# Side-chain changes in a nanobody directed at EcpA

The target is EcpA, the major fimbrillin subunit of the common pilus, from *Vibrio*. Its binding site consists mainly of β-strands and neighbouring loops. The binder is a 115-residue nanobody, numbered sequentially along its chain.

Target sequence: MKLNTFFLMGATAITFASGAVNAADEASAEVIWSGLIGSSVPSTNLKITGEGGGEIASGTLFIEKDGKFTSTEVILEARDYDSALETTGDRQPLATWSYISAQVMMDGSMSYEADVAVTDQLSGTTFTQGNFNELQTGVVALTVKNEQPITDIAVQGEGQVSVQMTASYEDGL

Starting nanobody: QVQLQESGGGLVQAGGSLRLSCAVSGITVSLANMYWYRQAPGKQRELVAIIYPNGKTSYADSAKGRFTISRDNTKNTVYLQMDNLKPEDTAVYYCNAFYAIQHYWGQGTQVTVSS

Co-folded model of the target and the binder:
């Protein structure tokens, strides 16, 4: 049984499912490029996972001496989720993705000079930060890129990039 | 130590307005991503609004046109102006700061909208 705004079936009292008025059921994840494992916060009926429903993998940055960088891909999947049973189901191809924020750490300090581009390599979509529900798909392969020089980078410049994504599913009623 | 303290919640009639405040110490609000989240009873926490270091703002669909996030850098305080409130806006509202790849949460303030 799907729940959305018009049915207001609040999961038909089955769950805390948000027949939420507009955004409905939204899950979130933070993806980290730096060898740290990201995190995922499921909603009532949706979960963001790594590849194959698994743990979200960490990514790697390739940082140039001037602080420009590219990255490996990190696979995220939007999957059906039963919050009562804590079980992960199949990919949800109707989920919509939003790029919420990015933070860049260089040599242990925040960098505000980077202009992070978050791109899904499967669709070719480069997300606009804070533009909700920009891409509909069950799976993305995210990369991050910065083409802005960053001052004061150490010779072996160490970096971390954290990207916050959300995925939402509304059954269309 | 980083501390976020929300205030300004309360009981209001549908169609009314409230302004929430989040006083922050330990980090500078203009250097963090500042968020408002809310959690209604029995529901998952949801993102409401964001103000970025560069001053840009973003809103969830449920908040667009009715809510305004802002900040006062001299008071190190973030605000959520909520207009045309609906019973569906009833929730605990949480301030969150994201800085140096760490999230910091306030304790929340209750907003109750009666019909």
């Amino acid at each position: 049984m799907k729940l959305n705004t018009f049915f207001l079936m609040g999961a038909t009292a089955i769950t805390f499912a948000s027949g939420a008025v507009n955004a409905a059921d939204e899950a979130s994840a933070e993806v980290i490029w730096s060898g740290l494992i990201g995190s995922s916060v499921p909603s009532t009926n949706l979960k963001i996972t790594g590849e194959g429903g698994g743990e979200i993998a960490s990514g790697t940055l390739f940082i140039e001496k001037d602080g420009k960088f590219t990255s490996t891909e990190v696979i995220l999947e939007a999957r059906d989720y039963d919050s009562a049973l804590e079980t992960t189901g199949d990919r949800q191809p109707l989920a919509t993705w939003s790029y919420i924020s990015a933070q860049v750490m260089m040599d242990g300090s925040m960098s505000y000079e980077a202009d992070v581009a978050v791109t899904d390599q499967l669709s070719g979509t480069t997300f606009t930060q804070g533009n909700f529900n920009e891409l509909q798909t069950g799976v993305v392969a995210l990369t991050v890129k910065n083409e802005q020089p960053i001052t004061d980078i150490a010779v072996q410049g160490e970096g971390q990039v954290s990207v916050q994504m959300t995925a939402s599913y509304e059954d269309g009623l | 130590q980083v501390q976020l303290q929300e205030s300004g919640g309360g009981l209001v009639q549908a169609g009314g307005s409230l302004r929430l405040s989040c006083a922050v110490s330990g980090i500078t609000v203009s250097l963090a991503n500042m968020y408002w989240y809310r959690q209604a009873p029995g529901k998952q926490r949801e993102l409401v609004a964001i103000i970025y270091p560069n001053g840009k703002t973003s809103y969830a669909d449920s908040a667009k046109g009715r809510f305004t996030i802002s900040r006062d850098n001299t008071k190190n305080t973030v605000y959520l102006q909520m207009d045309n409130l609906k019973p569906e806006d009833t929730a605990v509202y949480y301030c969150n700061a994201f800085y140096a790849i760490q999230h910091y949460w306030g304790q929340g303030t209750q907003v109750t909208v009666s019909s």

All structures and binding effects are computed, not measured. Each round changes the parent sequence, the best design up to that point.

## Round 1: I101Y

With I101Y in CDR3, predicted affinity falls sharply. The binder's Ile101 packs against target Met105, Gln160 and Ser162. Tyrosine adds hydrogen bonds to the target backbone at Gln103, Gln160 and Ser162, but the pose shifts and the binder's Tyr37 loses its bond to target Gln164. Accommodating the hydroxyl may cost more than it returns.

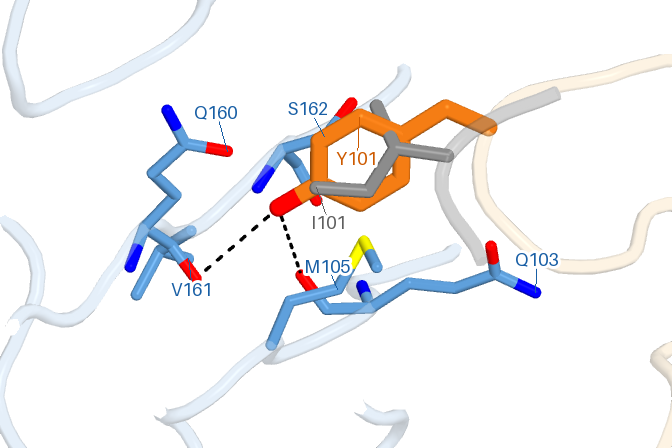
I101Y near target Gln103, Met105, Gln160 and Ser162, with the old side chain gray, the new one orange and target residues blue. Here and below, any dashes link polar atoms that lie close in one sampled model; the discussion ignores those that don't recur across predictions.

## Round 2: Y99K

Y99K, also in CDR3, makes the modelled interface deteriorate severely. The binder's Tyr99 lies against target Met110, whereas the lysine variant cannot be placed reliably. A flexible, charged chain is probably a poor substitute for a ring beside methionine.

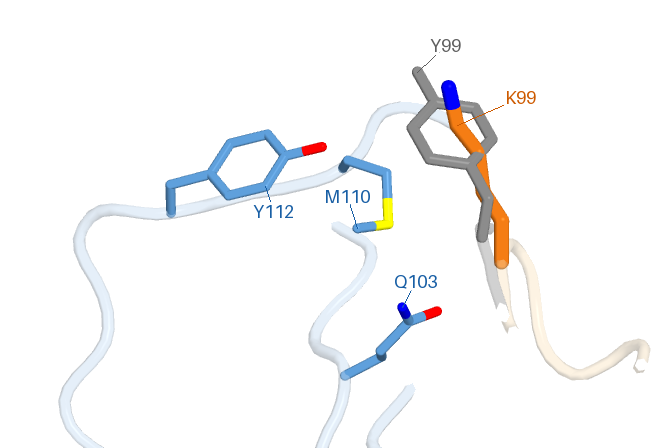
Y99K, overlaid on the parent's pose, with target Gln103, Met110 and Tyr112.

## Round 3: N33M

The CDR1 variant N33M is predicted to bind much more weakly. The binder's Asn33 only grazes target Ser101, Ala102 and Gln103, while methionine packs on Ser101. In the shifted pose, binder Lys56 bonds to the backbone of target Gln129, but binder Tyr37, Pro53 and Ser58 lose contacts, suggesting that the longer chain fits badly.

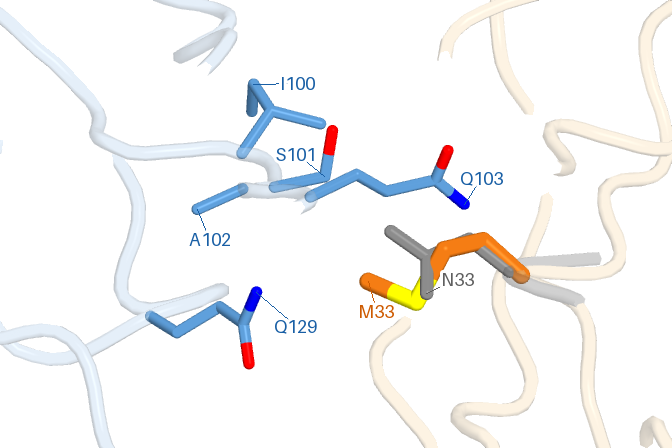
N33M beside target Ile100, Ser101, Ala102, Gln103 and Gln129.

## Round 4: N33E

Predicted affinity also falls steeply with N33E. Asparagine's light contact with the target strand gives way to an uncertain binding mode. Glutamate and methionine both reach further than asparagine, so length may be the shared problem, although charge could contribute here.

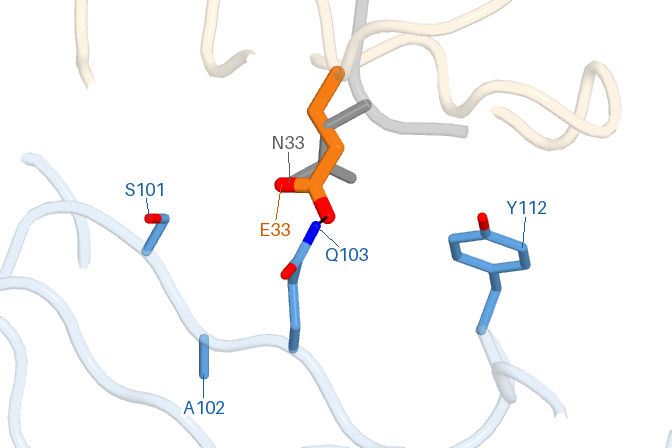
N33E with target Ser101, Ala102, Gln103 and Tyr112.

## Round 5: P53M

P53M in CDR2 makes the modelled interface deteriorate. Both proline and methionine pack on target Tyr112, though the pose moves and binder Ile101 gains contact with target Gln103. These contacts do not explain the decline; proline's rigidity may help shape the loop.

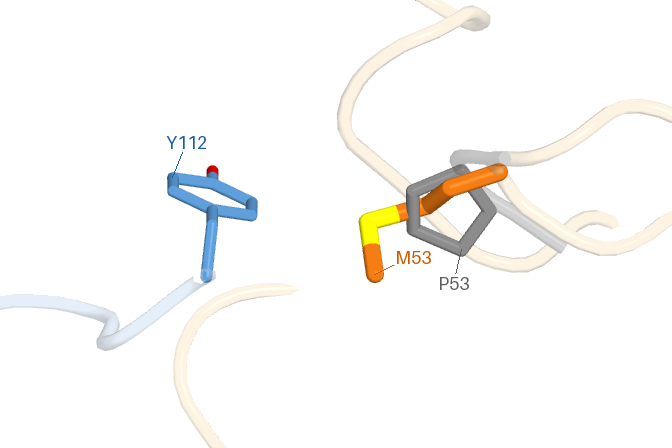
P53M next to target Tyr112.

## Round 6: Y52S

Y52S causes a large fall in predicted affinity. In CDR2, the binder's Tyr52 hydrogen-bonds to the backbone of target Ile100 and packs on Ser101 and Gln129. Serine yields no dependable pose, presumably because it keeps a hydroxyl but lacks the ring's reach and surface.

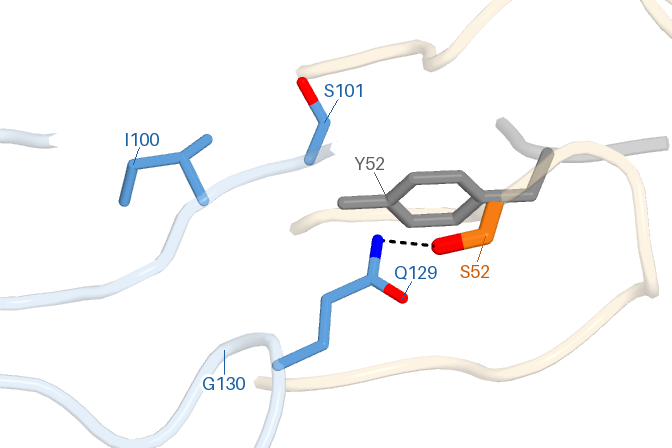
Y52S among target Ile100, Ser101, Gln129 and Gly130.

## Round 7: I101L

I101L leaves predicted affinity essentially unchanged, and the parent sequence stays. Leucine preserves the backbone bond to target Gln103 and the packing on Met105 and Gln160, exchanging contact with Ser162 for packing on Gln103. The two nonpolar isomers appear interchangeable here.

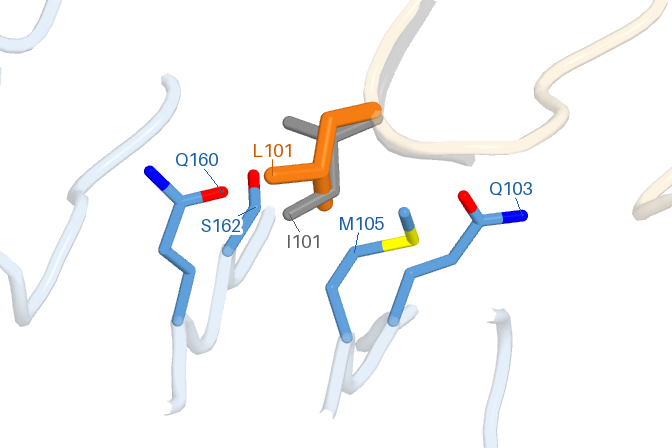
I101L with target Gln103, Met105, Gln160 and Ser162.

## Round 8: Y52N

With Y52N, the nanobody is predicted to bind far more weakly. No reliable pose replaces tyrosine's contacts with target Ile100, Ser101 and Gln129. Asparagine, like serine, can form hydrogen bonds, so polarity alone seems insufficient.

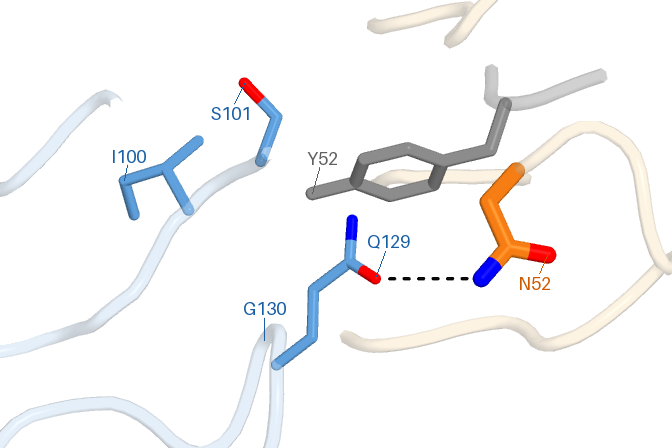
Y52N among target Ile100, Ser101, Gln129 and Gly130.

## Round 9: F98K

The modelled interface deteriorates greatly with F98K. The binder's Phe98, in CDR3, packs on target Gln103 and bonds to it through the backbone. Lysine leaves the pose unresolved despite the nearby target Glu30, suggesting that ring packing matters more than a possible salt bridge.

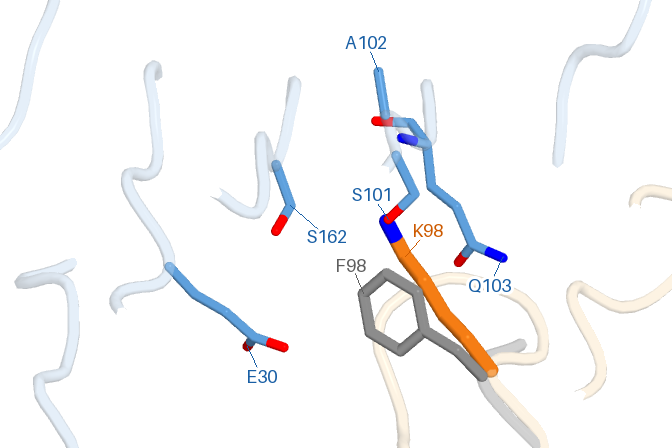
F98K, overlaid on the parent's pose, with target Glu30, Ser101, Gln103 and Ser162.

## Round 10: Y35F

Y35F in CDR1 raises predicted affinity and becomes the parent sequence. The binder's Tyr35 hydrogen-bonds to target Ser101 and Gln164. Phenylalanine gives up those bonds and, in a shifted pose, packs on target Ile100. This nonpolar contact may be worth more than bonds formed at the cost of stripping water from a hydroxyl.

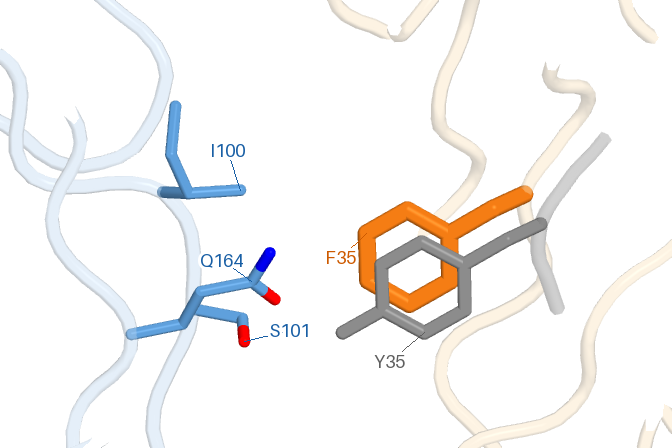
Y35F beside target Ile100, Ser101 and Gln164.

## Round 11: I101F

Adding I101F improves the modelled interface, and the change is carried forward. Phenylalanine keeps isoleucine's contacts and, as the pose adjusts, also packs on target Ile32, Leu36, Gln103 and Val161. A broad nonpolar ring seems to fill this patch better. Tyrosine's opposite result may reflect its hydroxyl, but it was tested before Y35F.

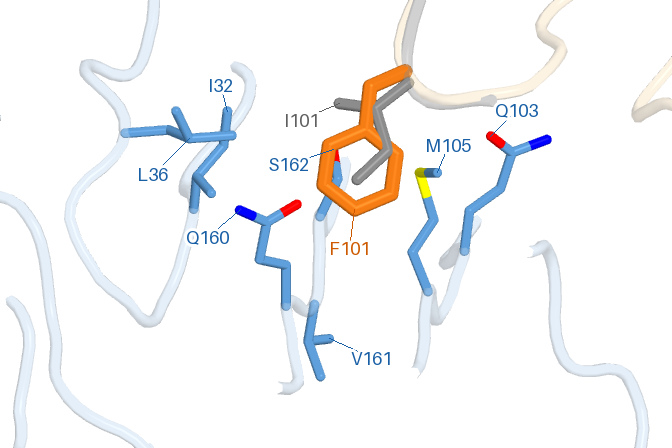
I101F with target Ile32, Leu36, Gln103, Met105, Gln160, Val161 and Ser162.

## Round 12: F35R

Predicted affinity falls heavily with F35R. The binder's Phe35 rests on target Ile100, while arginine gives no trustworthy pose. Burying a long, charged side chain beside isoleucine is probably costly.

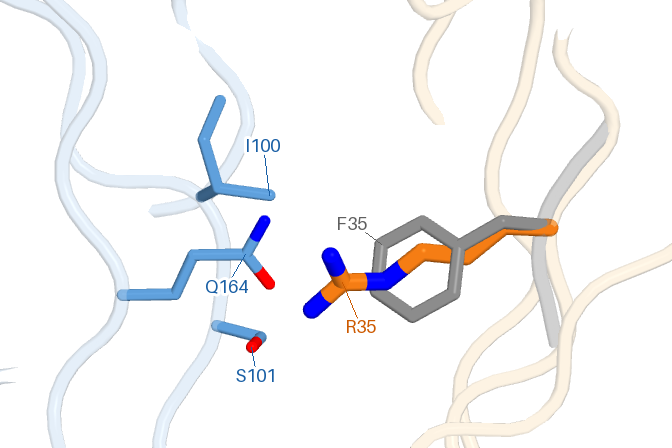
F35R, overlaid on the parent's pose, with target Ile100, Ser101 and Gln164.

## Round 13: A100H

A100H in CDR3 makes little difference to predicted affinity and is not retained. Histidine keeps alanine's backbone bond to target Gln103 but packs on Met105 instead of Met110. As the pose moves, binder Asn33 gains a bond to the backbone of target Ala102, and binder His103 stops packing on target Glu30. Gains and losses apparently cancel.

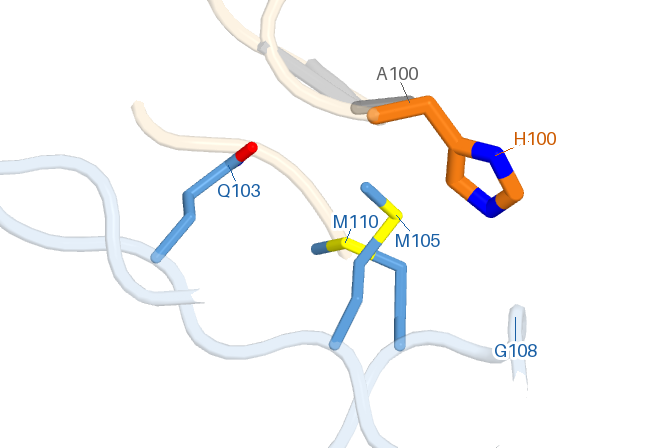
A100H near target Gln103, Met105, Gly108 and Met110.

## Round 14: P53I

The P53I variant is predicted to bind more weakly. Isoleucine packs on target Tyr112 as proline does, but binder Phe35 loses target Ile100 and binder Phe101 loses target Ile32. Together with P53M, this suggests that proline contributes loop geometry as well as contact.

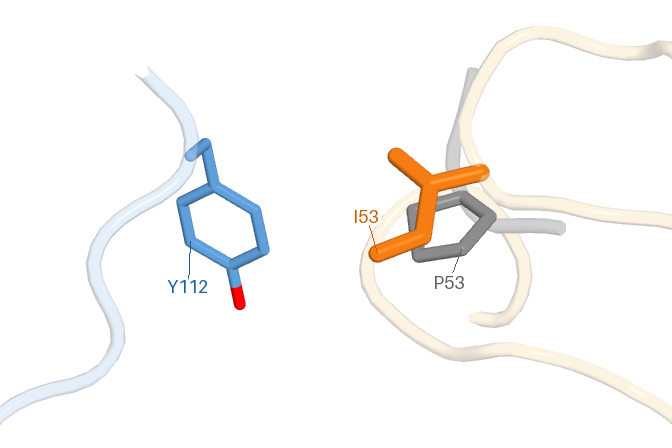
P53I next to target Tyr112.

## Round 15: N33D

With N33D, predicted affinity rises, giving a new parent sequence. The binder's Asn33 by now hydrogen-bonds to target Ser101, and aspartate does likewise. The pose shifts, costing binder Tyr37 its bond to target Gln164 and binder His103 its packing on target Glu30, so the contacts alone do not explain the gain. A carboxylate may accept serine's hydrogen bond more strongly, without the extra length of glutamate, which was tested on the starting sequence.

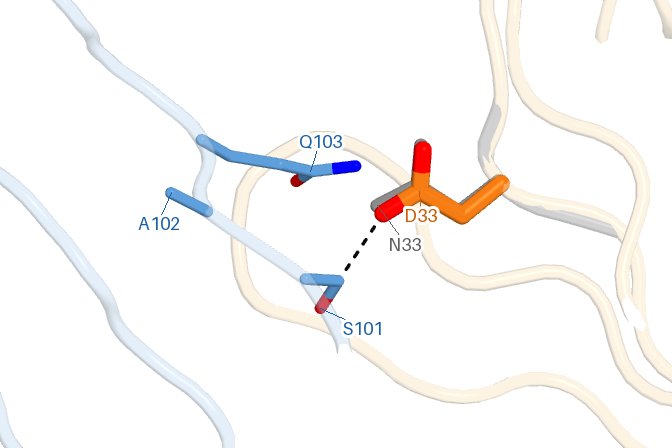
N33D beside target Ser101, Ala102 and Gln103.

## The resulting design

The best design carries N33D/Y35F/I101F. It is predicted to bind far more tightly than the starting nanobody, and its interface is modelled with confidence.

Final sequence: QVQLQESGGGLVQAGGSLRLSCAVSGITVSLADMFWYRQAPGKQRELVAIIYPNGKTSYADSAKGRFTISRDNTKNTVYLQMDNLKPEDTAVYYCNAFYAFQHYWGQGTQVTVSS

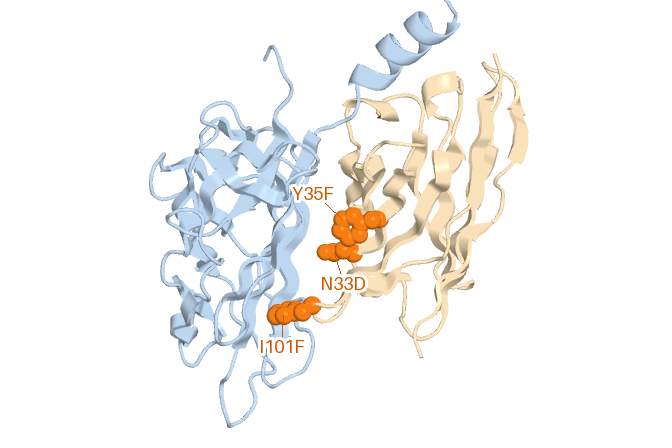
The final complex, with the target pale blue, the binder pale orange and the changed side chains as orange spheres.

## What the target asks of a binder

The modelled interface centres on the target strand from Ile100 to Met105, where binder residues 98, 100 and 101 make backbone hydrogen bonds to Gln103. The predictions favor aromatic side chains around it: binder Phe35 on target Ile100, Phe98 on Gln103, Tyr99 on Met110, and Phe101 against Met105 and the Gln160–Ser162 strand. They also favor binder Tyr52 reaching the backbone of target Ile100, rigid Pro53 against target Tyr112, and a short hydrogen-bond acceptor, preferably Asp33, facing target Ser101. Binder position 100 accepts alanine or histidine.

In the binder, the predictions argue against positive charges replacing the rings at 35, 98 and 99, small polar residues at 52, longer chains at 33, and replacing Pro53. At 35 and 101, phenylalanine is favored even though tyrosine offers more hydrogen bonding.